User: The target is a bacterial putative restriction endonuclease domain-containing protein.

Target sequence: MVEGGIFPPGERAELIDGEILAMTPQGSAHATAVRLTEEALRSAFGPGCDVRVQMPLALDPSSEPEPDVTVVPGSPRDYRDAHPASALLVVEVSDTTLSYDRAQKGSLYARAGLREFWVVNLLDRRLEVHRDPIRQADGHYGWGYRTVEHYASGDSLFPLAAPQSRVAVADLLP

Starting minibinder: RRERFERARVYPVRNEDTGEVVVRVGLQLEDDGERVRITFYDVRRDGSYAKSVPLSIVEDLSEAELARFVFHEFRRVMRENQ

Backbone model:
Amino acid sequence: MVEGGIFPPGERAELIDGEILAMTPQGSAHATAVRLTEEALRSAFGPGCDVRVQMPLALDPSSEPEPDVTVVPGSPRDYRDAHPASALLVVEVSDTTLSYDRAQKGSLYARAGLREFWVVNLLDRRLEVHRDPIRQADGHYGWGYRTVEHYASGDSLFPLAAPQSRVAVADLLP
Amino acid sequence: RRERFERARVYPVRNEDTGEVVVRVGLQLEDDGERVRITFYDVRRDGSYAKSVPLSIVEDLSEAELARFVFHEFRRVMRENQ
């Protein structure tokens, strides 16, 4: 083993359709939104679900993203021996104008059959809700979501997998 | 198989925001024919790190499994305190 300071410790990376992507270190606003979203979704989905933060989601042999927040059924111990391969909800927090990765990740998540995908848009202070994965020829991986709805900071919504639990968009934004 | 690693196999690691290659990971059979050298070259800092694994670890992996193996090795290196 060769020792050196070549790679910064703690940088995150994702495997996306066979490509290795190094993630940009997150800023304080991004980290805050991740934490707020985790709290809101734990409350909304309750004890029958586990809310995972920046942990692997093993969608297929060529893809293992680390979504900012992932809601899965069950408890933490259910995933001791394998990362989850699907999710009830996947959330990405975006804090840049160059958030073109939502088209790439949105297509990836739709291809994987994930029924609901959220983007917490910090720049525009809104929630973007993607639902109903379908084939789309012009999608980055040939897939996309049929509906994309925008919710302003004063709005609330109900997650598909927690239809009795209101989530206020303001609770996700720093 | 050993033949698939006689020439270096190279996997780029790209910044997910810019698409710029920041690290190249190379796999190449060592001179003993029994181990594969994994080299992590940091493009920006012009530095490298290397380790080796037995050929048996990688020789029968599909292309998808090999990319996944490289990904996990890259993540492991990033987590280790240098």
């Amino acid at each position: 083993m060769v020792e050196g300071g070549i790679f910064p410790p703690g940088e995150r990376a994702e495997l996306i359709d066979g490509e290795i992507l190094a993630m940009t270190p997150q800023g304080s606003a991004h980290a805050t939104a991740v934490r707020l979203t985790e709290e809101a979704l734990r409350s909304a989905f309750g004890p029958g679900c586990d809310v995972r933060v920046q942990m692997p989601l093993a969608l297929d042999p060529s893809s293992e993203p680390e979504p900012d927040v992932t809601v899965v059924p069950g408890s933490p111990r259910d995933y001791r021996d394998a990362h989850p391969a699907s999710a009830l909800l996947v959330v990405e927090v975006s804090d840049t104008t160059l958030s073109y990765d939502r088209a790439q990740k949105g297509s990836l998540y739709a291809r994987a059959g994930l029924r609901e995908f959220w983007v917490v848009n910090l720049l525009d202070r809104r929630l973007e809700v993607h639902r109903d994965p379908i084939r789309q020829a012009d999608g980055h991986y040939g897939w996309g979501y049929r509906t994309v709805e925008h919710y302003a900071s004063g709005d609330s919504l109900f997650p598909l997998a927690a239809p009795q639990s209101r989530v206020a968009v303001a609770d996700l934004l720093p | 198989r050993r033949e698939r690693f006689e020439r270096a196999r190279v996997y780029p690691v790209r910044n997910e925001d810019t698409g710029e290659v920041v690290v190249r990971v190379g796999l190449q059979l060592e001179d003993d024919g029994e181990r594969v050298r994994i080299t992590f070259y940091d493009v920006r800092r012009d530095g490298s790190y290397a380790k080796s694994v037995p050929l048996s670890i990688v020789e029968d992996l599909s292309e998808a499994e090999l990319a996944r193996f490289v990904f996990h090795e890259f993540r492991r290196v990033m987590r280790e305190n240098q």

Advisor: Every structure and outcome here reflects a computed view of the interface, not a laboratory measurement.

User: What's the predicted effect of the binder substitution R68A on binding?

Advisor: Neutral, so the starting design remains the parent. On the binder's helix, Arg68 rests against target Leu15, hydrogen-bonds to the backbone of Asp60 and Pro61, and pairs with Glu64. Alanine only grazes Leu15 and Pro61, suggesting those polar links are dispensable.

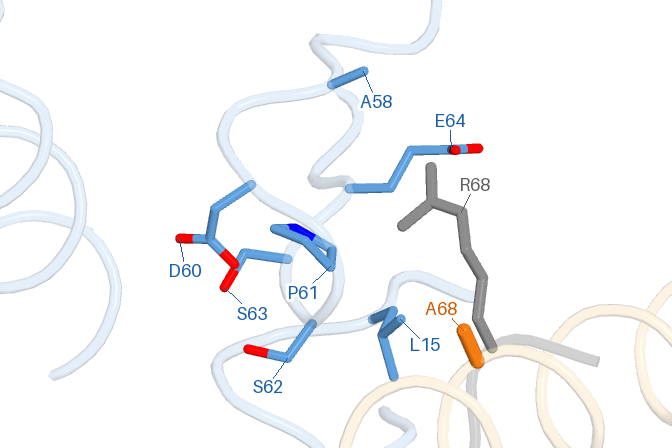
R68A, with the old side chain gray, the new one orange, and target residues including Leu15, Pro61 and Glu64 blue. The close-ups each come from a single predicted structure, whose polar contacts are dashed; some don't hold up in repeat predictions, and the text doesn't count them.

User: Would the A64L, V70I variant hurt the binder's grip?

Advisor: No, predicted binding holds steady, and the parent stays. Both sit on the helix: Leu64 keeps target Pro61 and adds Ser62, while Ile70 meets target Ile20 as valine does. The extra bulk brings no apparent benefit.

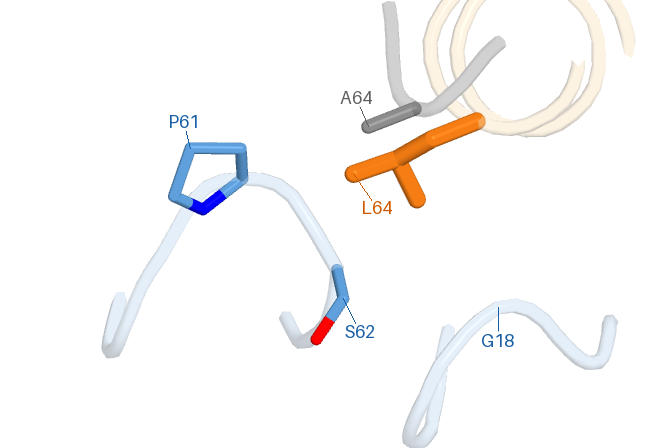
A64L beside target Gly18, Pro61 and Ser62.

User: True or false: V13K with A67L makes a weaker binder.

Advisor: True, it is predicted to be far weaker and is dropped. In the parent, Val13 on the first strand contacts target Ile20, and helical Ala67 brushes target Leu15 and Gly18. The variant cannot be placed reliably. A charge against Ile20 or crowding by the new leucine could be responsible.

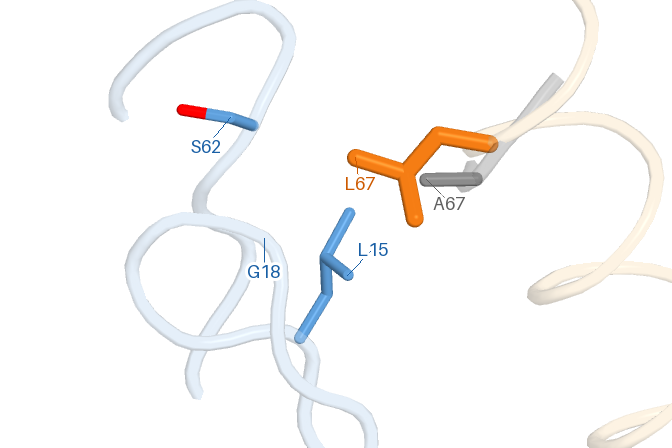
A67L with target Leu15, Gly18 and Ser62.

User: Is the V22F, F74N variant likely to gain or lose affinity?

Advisor: Likely to lose a great deal, so the parent is kept. Val22 on the binder's second strand skims target Ala22, while helical Phe74 covers target Ala13 and Ile20. No dependable bound arrangement emerges for the variant. Losing that nonpolar cover may matter, though the substitutions aren't separated.

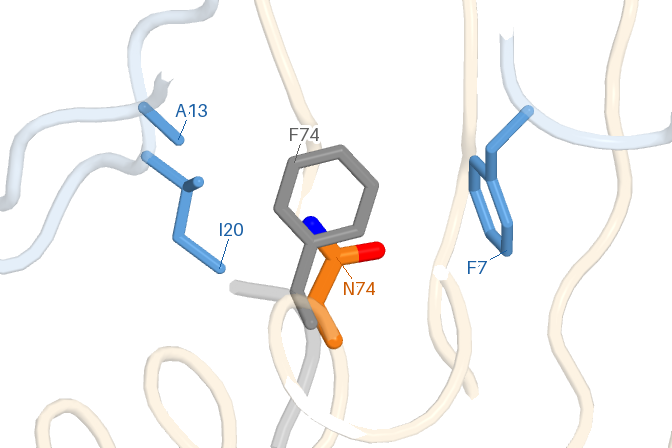
F74N near target Phe7, Ala13 and Ile20.

User: How does R75K affect predicted binding?

Advisor: Positively, and this becomes the parent. On the helix, lysine keeps arginine's salt bridges to target Glu64 and Glu66. Binder Met78 now reaches target Arg12, and binder Gln82 hydrogen-bonds to the backbone of target Gly10. Perhaps the smaller charged group lets the helix settle better.

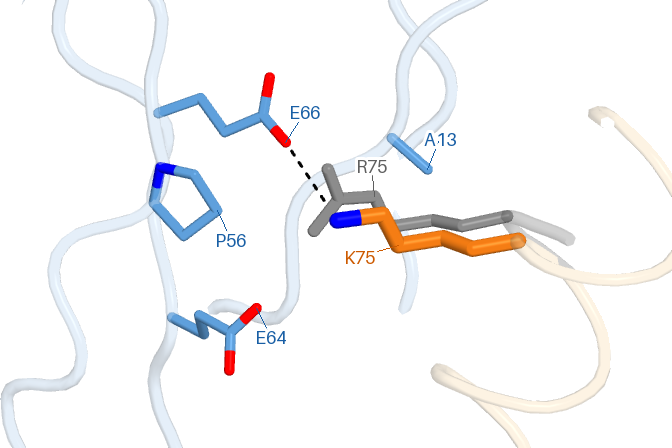
R75K facing target Glu64 and Glu66.

User: Would V23Y with Y49K loosen the binder's hold?

Advisor: No, the pair is predicted to improve it, and both carry forward. On the second strand, Tyr23 keeps valine's contact with target Phe7 and adds a hydrogen bond to Glu11, plausibly suiting a ring with a polar tip. On the fourth strand, Lys49 trades target Met1 and Val2 for Ile6 and Phe7. Either could contribute.

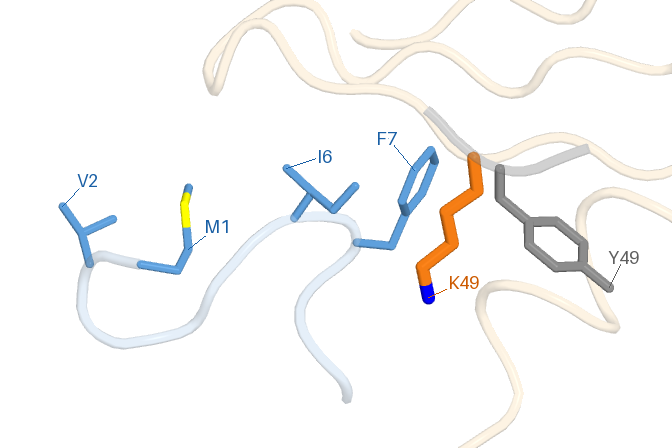
Y49K among target Met1, Val2, Ile6 and Phe7.

User: True or false: D17R weakens binding.

Advisor: False; computed binding barely shifts, and the parent stands. This binder loop residue makes only glancing contacts, with target Thr24 among others, whether aspartate or arginine. That may be why reversing its charge matters little.

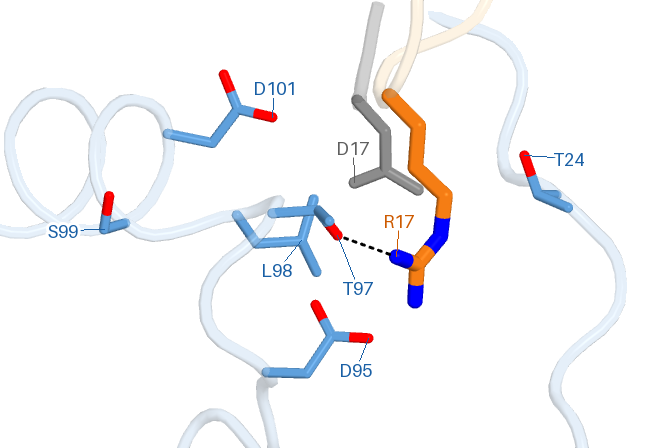
D17R near target Thr24, Thr97 and Asp101.

User: Assess whether Y23L with M78R is likely to gain or lose affinity.

Advisor: A large loss is predicted, so neither is kept. Binder Leu23 gives up the hydrogen bond to target Glu11 and scarcely reaches Phe7. On the helix, Arg78 loses methionine's contact with target Phe7, although it bonds to the Glu11 backbone and meets Arg12. Together they may leave Phe7 poorly covered.

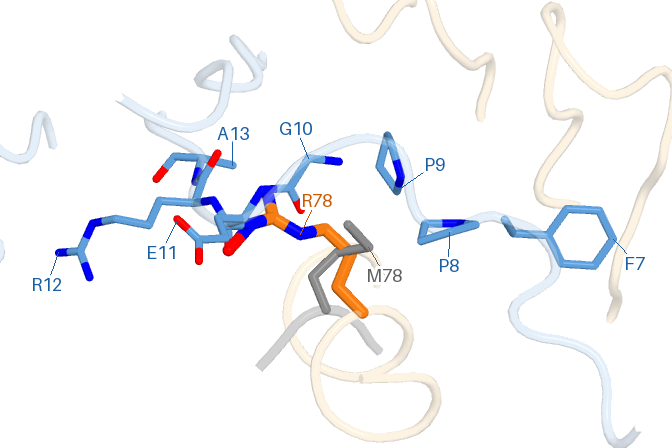
M78R with target Phe7, Glu11 and Arg12.

User: What's the expected effect of R68Y with F74R?

Advisor: Strongly negative, leaving the parent in place. There, binder Arg68 pairs with target Glu64, and binder Phe74 lies against target Phe7 and Ala13. The variant has no trustworthy modelled complex. Since alanine is tolerated at 68, suspicion falls on putting a charge at 74, but the bulky tyrosine may also interfere.

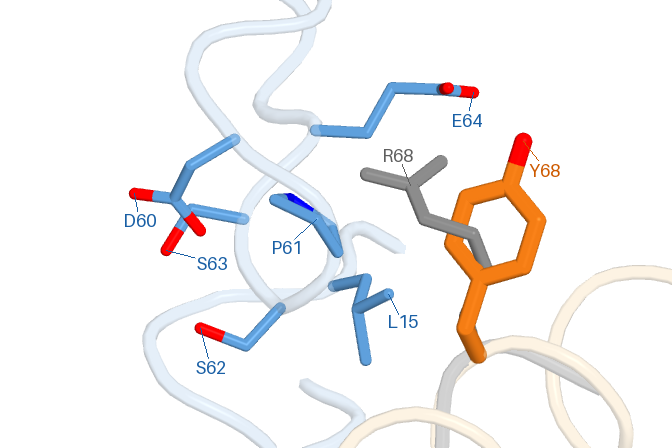
R68Y beside target Leu15, Pro61 and Glu64.

User: Would the N15S, E16P variant hurt binding?

Advisor: No, predicted binding improves, making this the parent. In the binder's loop, Ser15 loses asparagine's hydrogen bond to target Thr24. Pro16 gives up glutamate's salt bridge to target Lys105 and backbone bond to Ala22, but keeps Leu21 and Met23 and adds Thr97 and Tyr100. It also removes a negative charge near target Glu14 and Asp101. Less repulsion and more packing may outweigh the lost bonds, though neither substitution is tested alone.

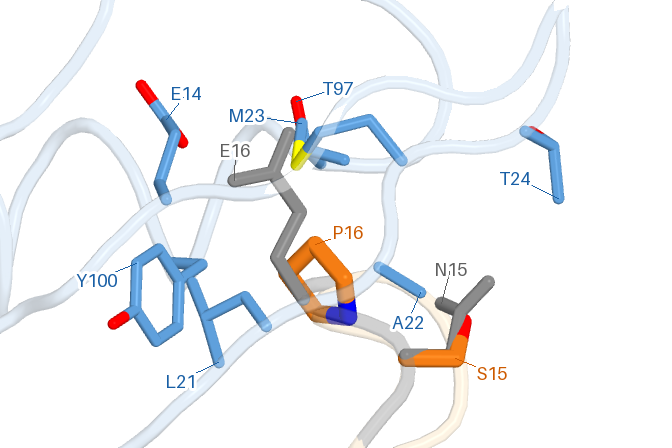
N15S and E16P with target Leu21, Met23, Thr24, Thr97 and Tyr100.

User: True or false: F40I with R68I weakens the interaction.

Advisor: True, modelled binding is much weaker, and the pair is discarded. On the third strand, Ile40 still contacts target Phe7. Binder Ile68 touches target Pro61 but loses Leu15 and Glu64, while binder Asp42 and Lys49 both release target Ile6. Given R68A, losing arginine seems insufficient as an explanation; isoleucine's branched shape or the missing aromatic ring may matter.

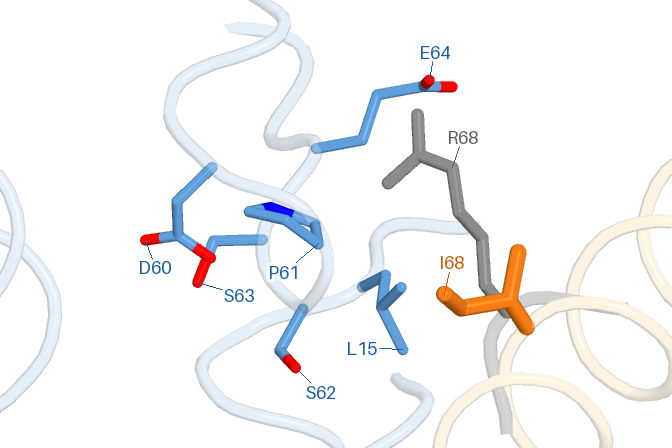
R68I near target Leu15, Pro61 and Glu64.

User: Is D17K likely to gain or lose affinity?

Advisor: Likely neither; predicted affinity holds, as does the parent. Lysine leans on target Thr96 just as aspartate does, and finds no salt-bridge partner.

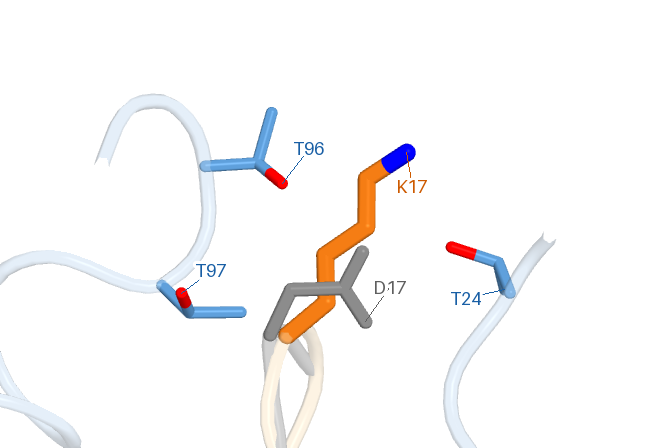
D17K with target Thr24, Thr96 and Thr97.

User: What effect is K49M predicted to have?

Advisor: A neutral one, so lysine stays. Methionine leaves target Ile6 and Phe7 for Met1, suggesting that lysine's particular contacts aren't essential.

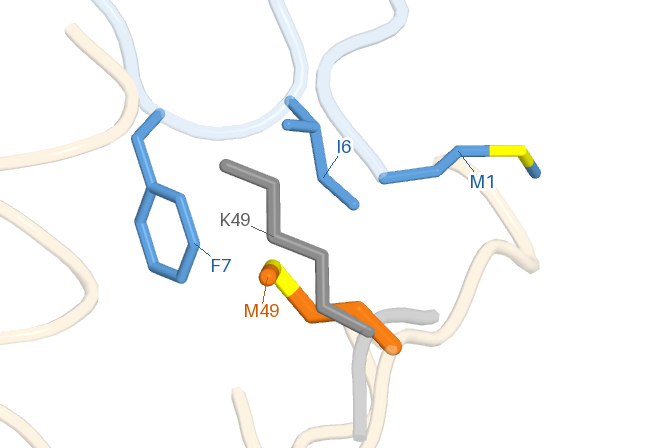
K49M among target Met1, Ile6 and Phe7.

User: Would R14W with F71Q hurt the binder's grip?

Advisor: Yes, it is expected to weaken sharply, and neither is retained. The parent's Arg14, on the first strand, pairs backbone to backbone with target Ile20 and Ala22. Its helical Phe71 nestles among target Ala13, Glu14, Leu15, Ile20 and Glu64. The variant's placement is uncertain, but tryptophan might disturb the strand pairing, or glutamine might fill the ring's site poorly.

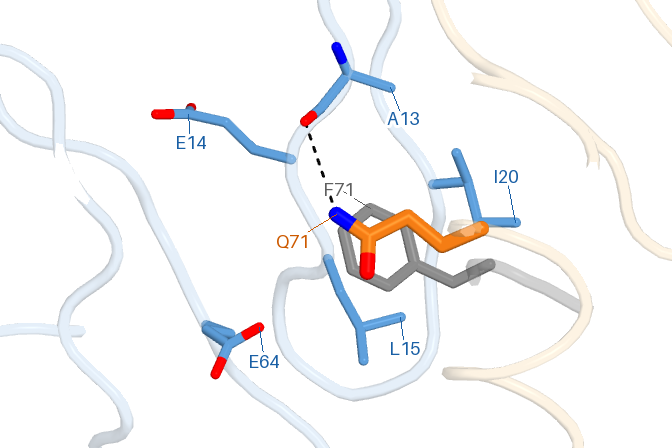
F71Q with target Ala13, Leu15 and Ile20.

User: True or false: D17E with K49Y makes a weaker binder.

Advisor: False; predicted binding hardly moves, and the parent is unchanged. Binder Glu17 keeps target Thr96 and adds hydrogen bonds to it and Thr24. Binder Tyr49 returns from target Ile6 and Phe7 to Met1 and Val2. This tolerated reversal hints that Tyr23 drives the earlier paired gain.

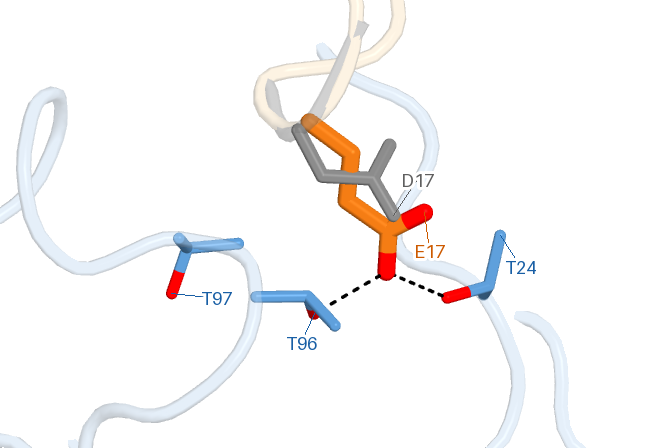
D17E beside target Thr24, Thr96 and Thr97.

User: Which design is best overall?

Advisor: The one carrying N15S, E16P, V23Y, Y49K and R75K, predicted to bind far better than the start: RRERFERARVYPVRSPDTGEVVYRVGLQLEDDGERVRITFYDVRRDGSKAKSVPLSIVEDLSEAELARFVFHEFKRVMRENQ

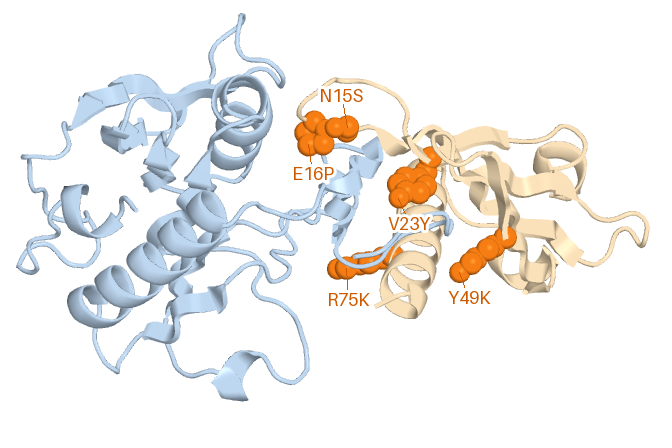
The whole final complex, with the target pale blue, the binder pale orange, and side chains that differ from the start as orange spheres.

User: What does this target want from a binder?

Advisor: The predictions favor nonpolar cover over target Phe7, Ala13, Leu15 and Ile20, alongside backbone pairing through binder residue 14. Binder Val13, Phe71 and Phe74 gather around target Ile20, while binder Tyr23, Phe40 and Met78 surround target Phe7, with the tyrosine also bonding to Glu11. They also favor lysine at binder position 75, facing target Glu64 and Glu66, and an uncharged Ser15 and Pro16 in the binder's loop.

Binder positions 17, 49, 64 and 70 tolerate the alternatives tried, and 68 accepts alanine. The predictions argue against polar or charged replacements at 13, 71, 74 and 78, and against removing the rings at 23 and 40, although each of those warnings rests on paired substitutions.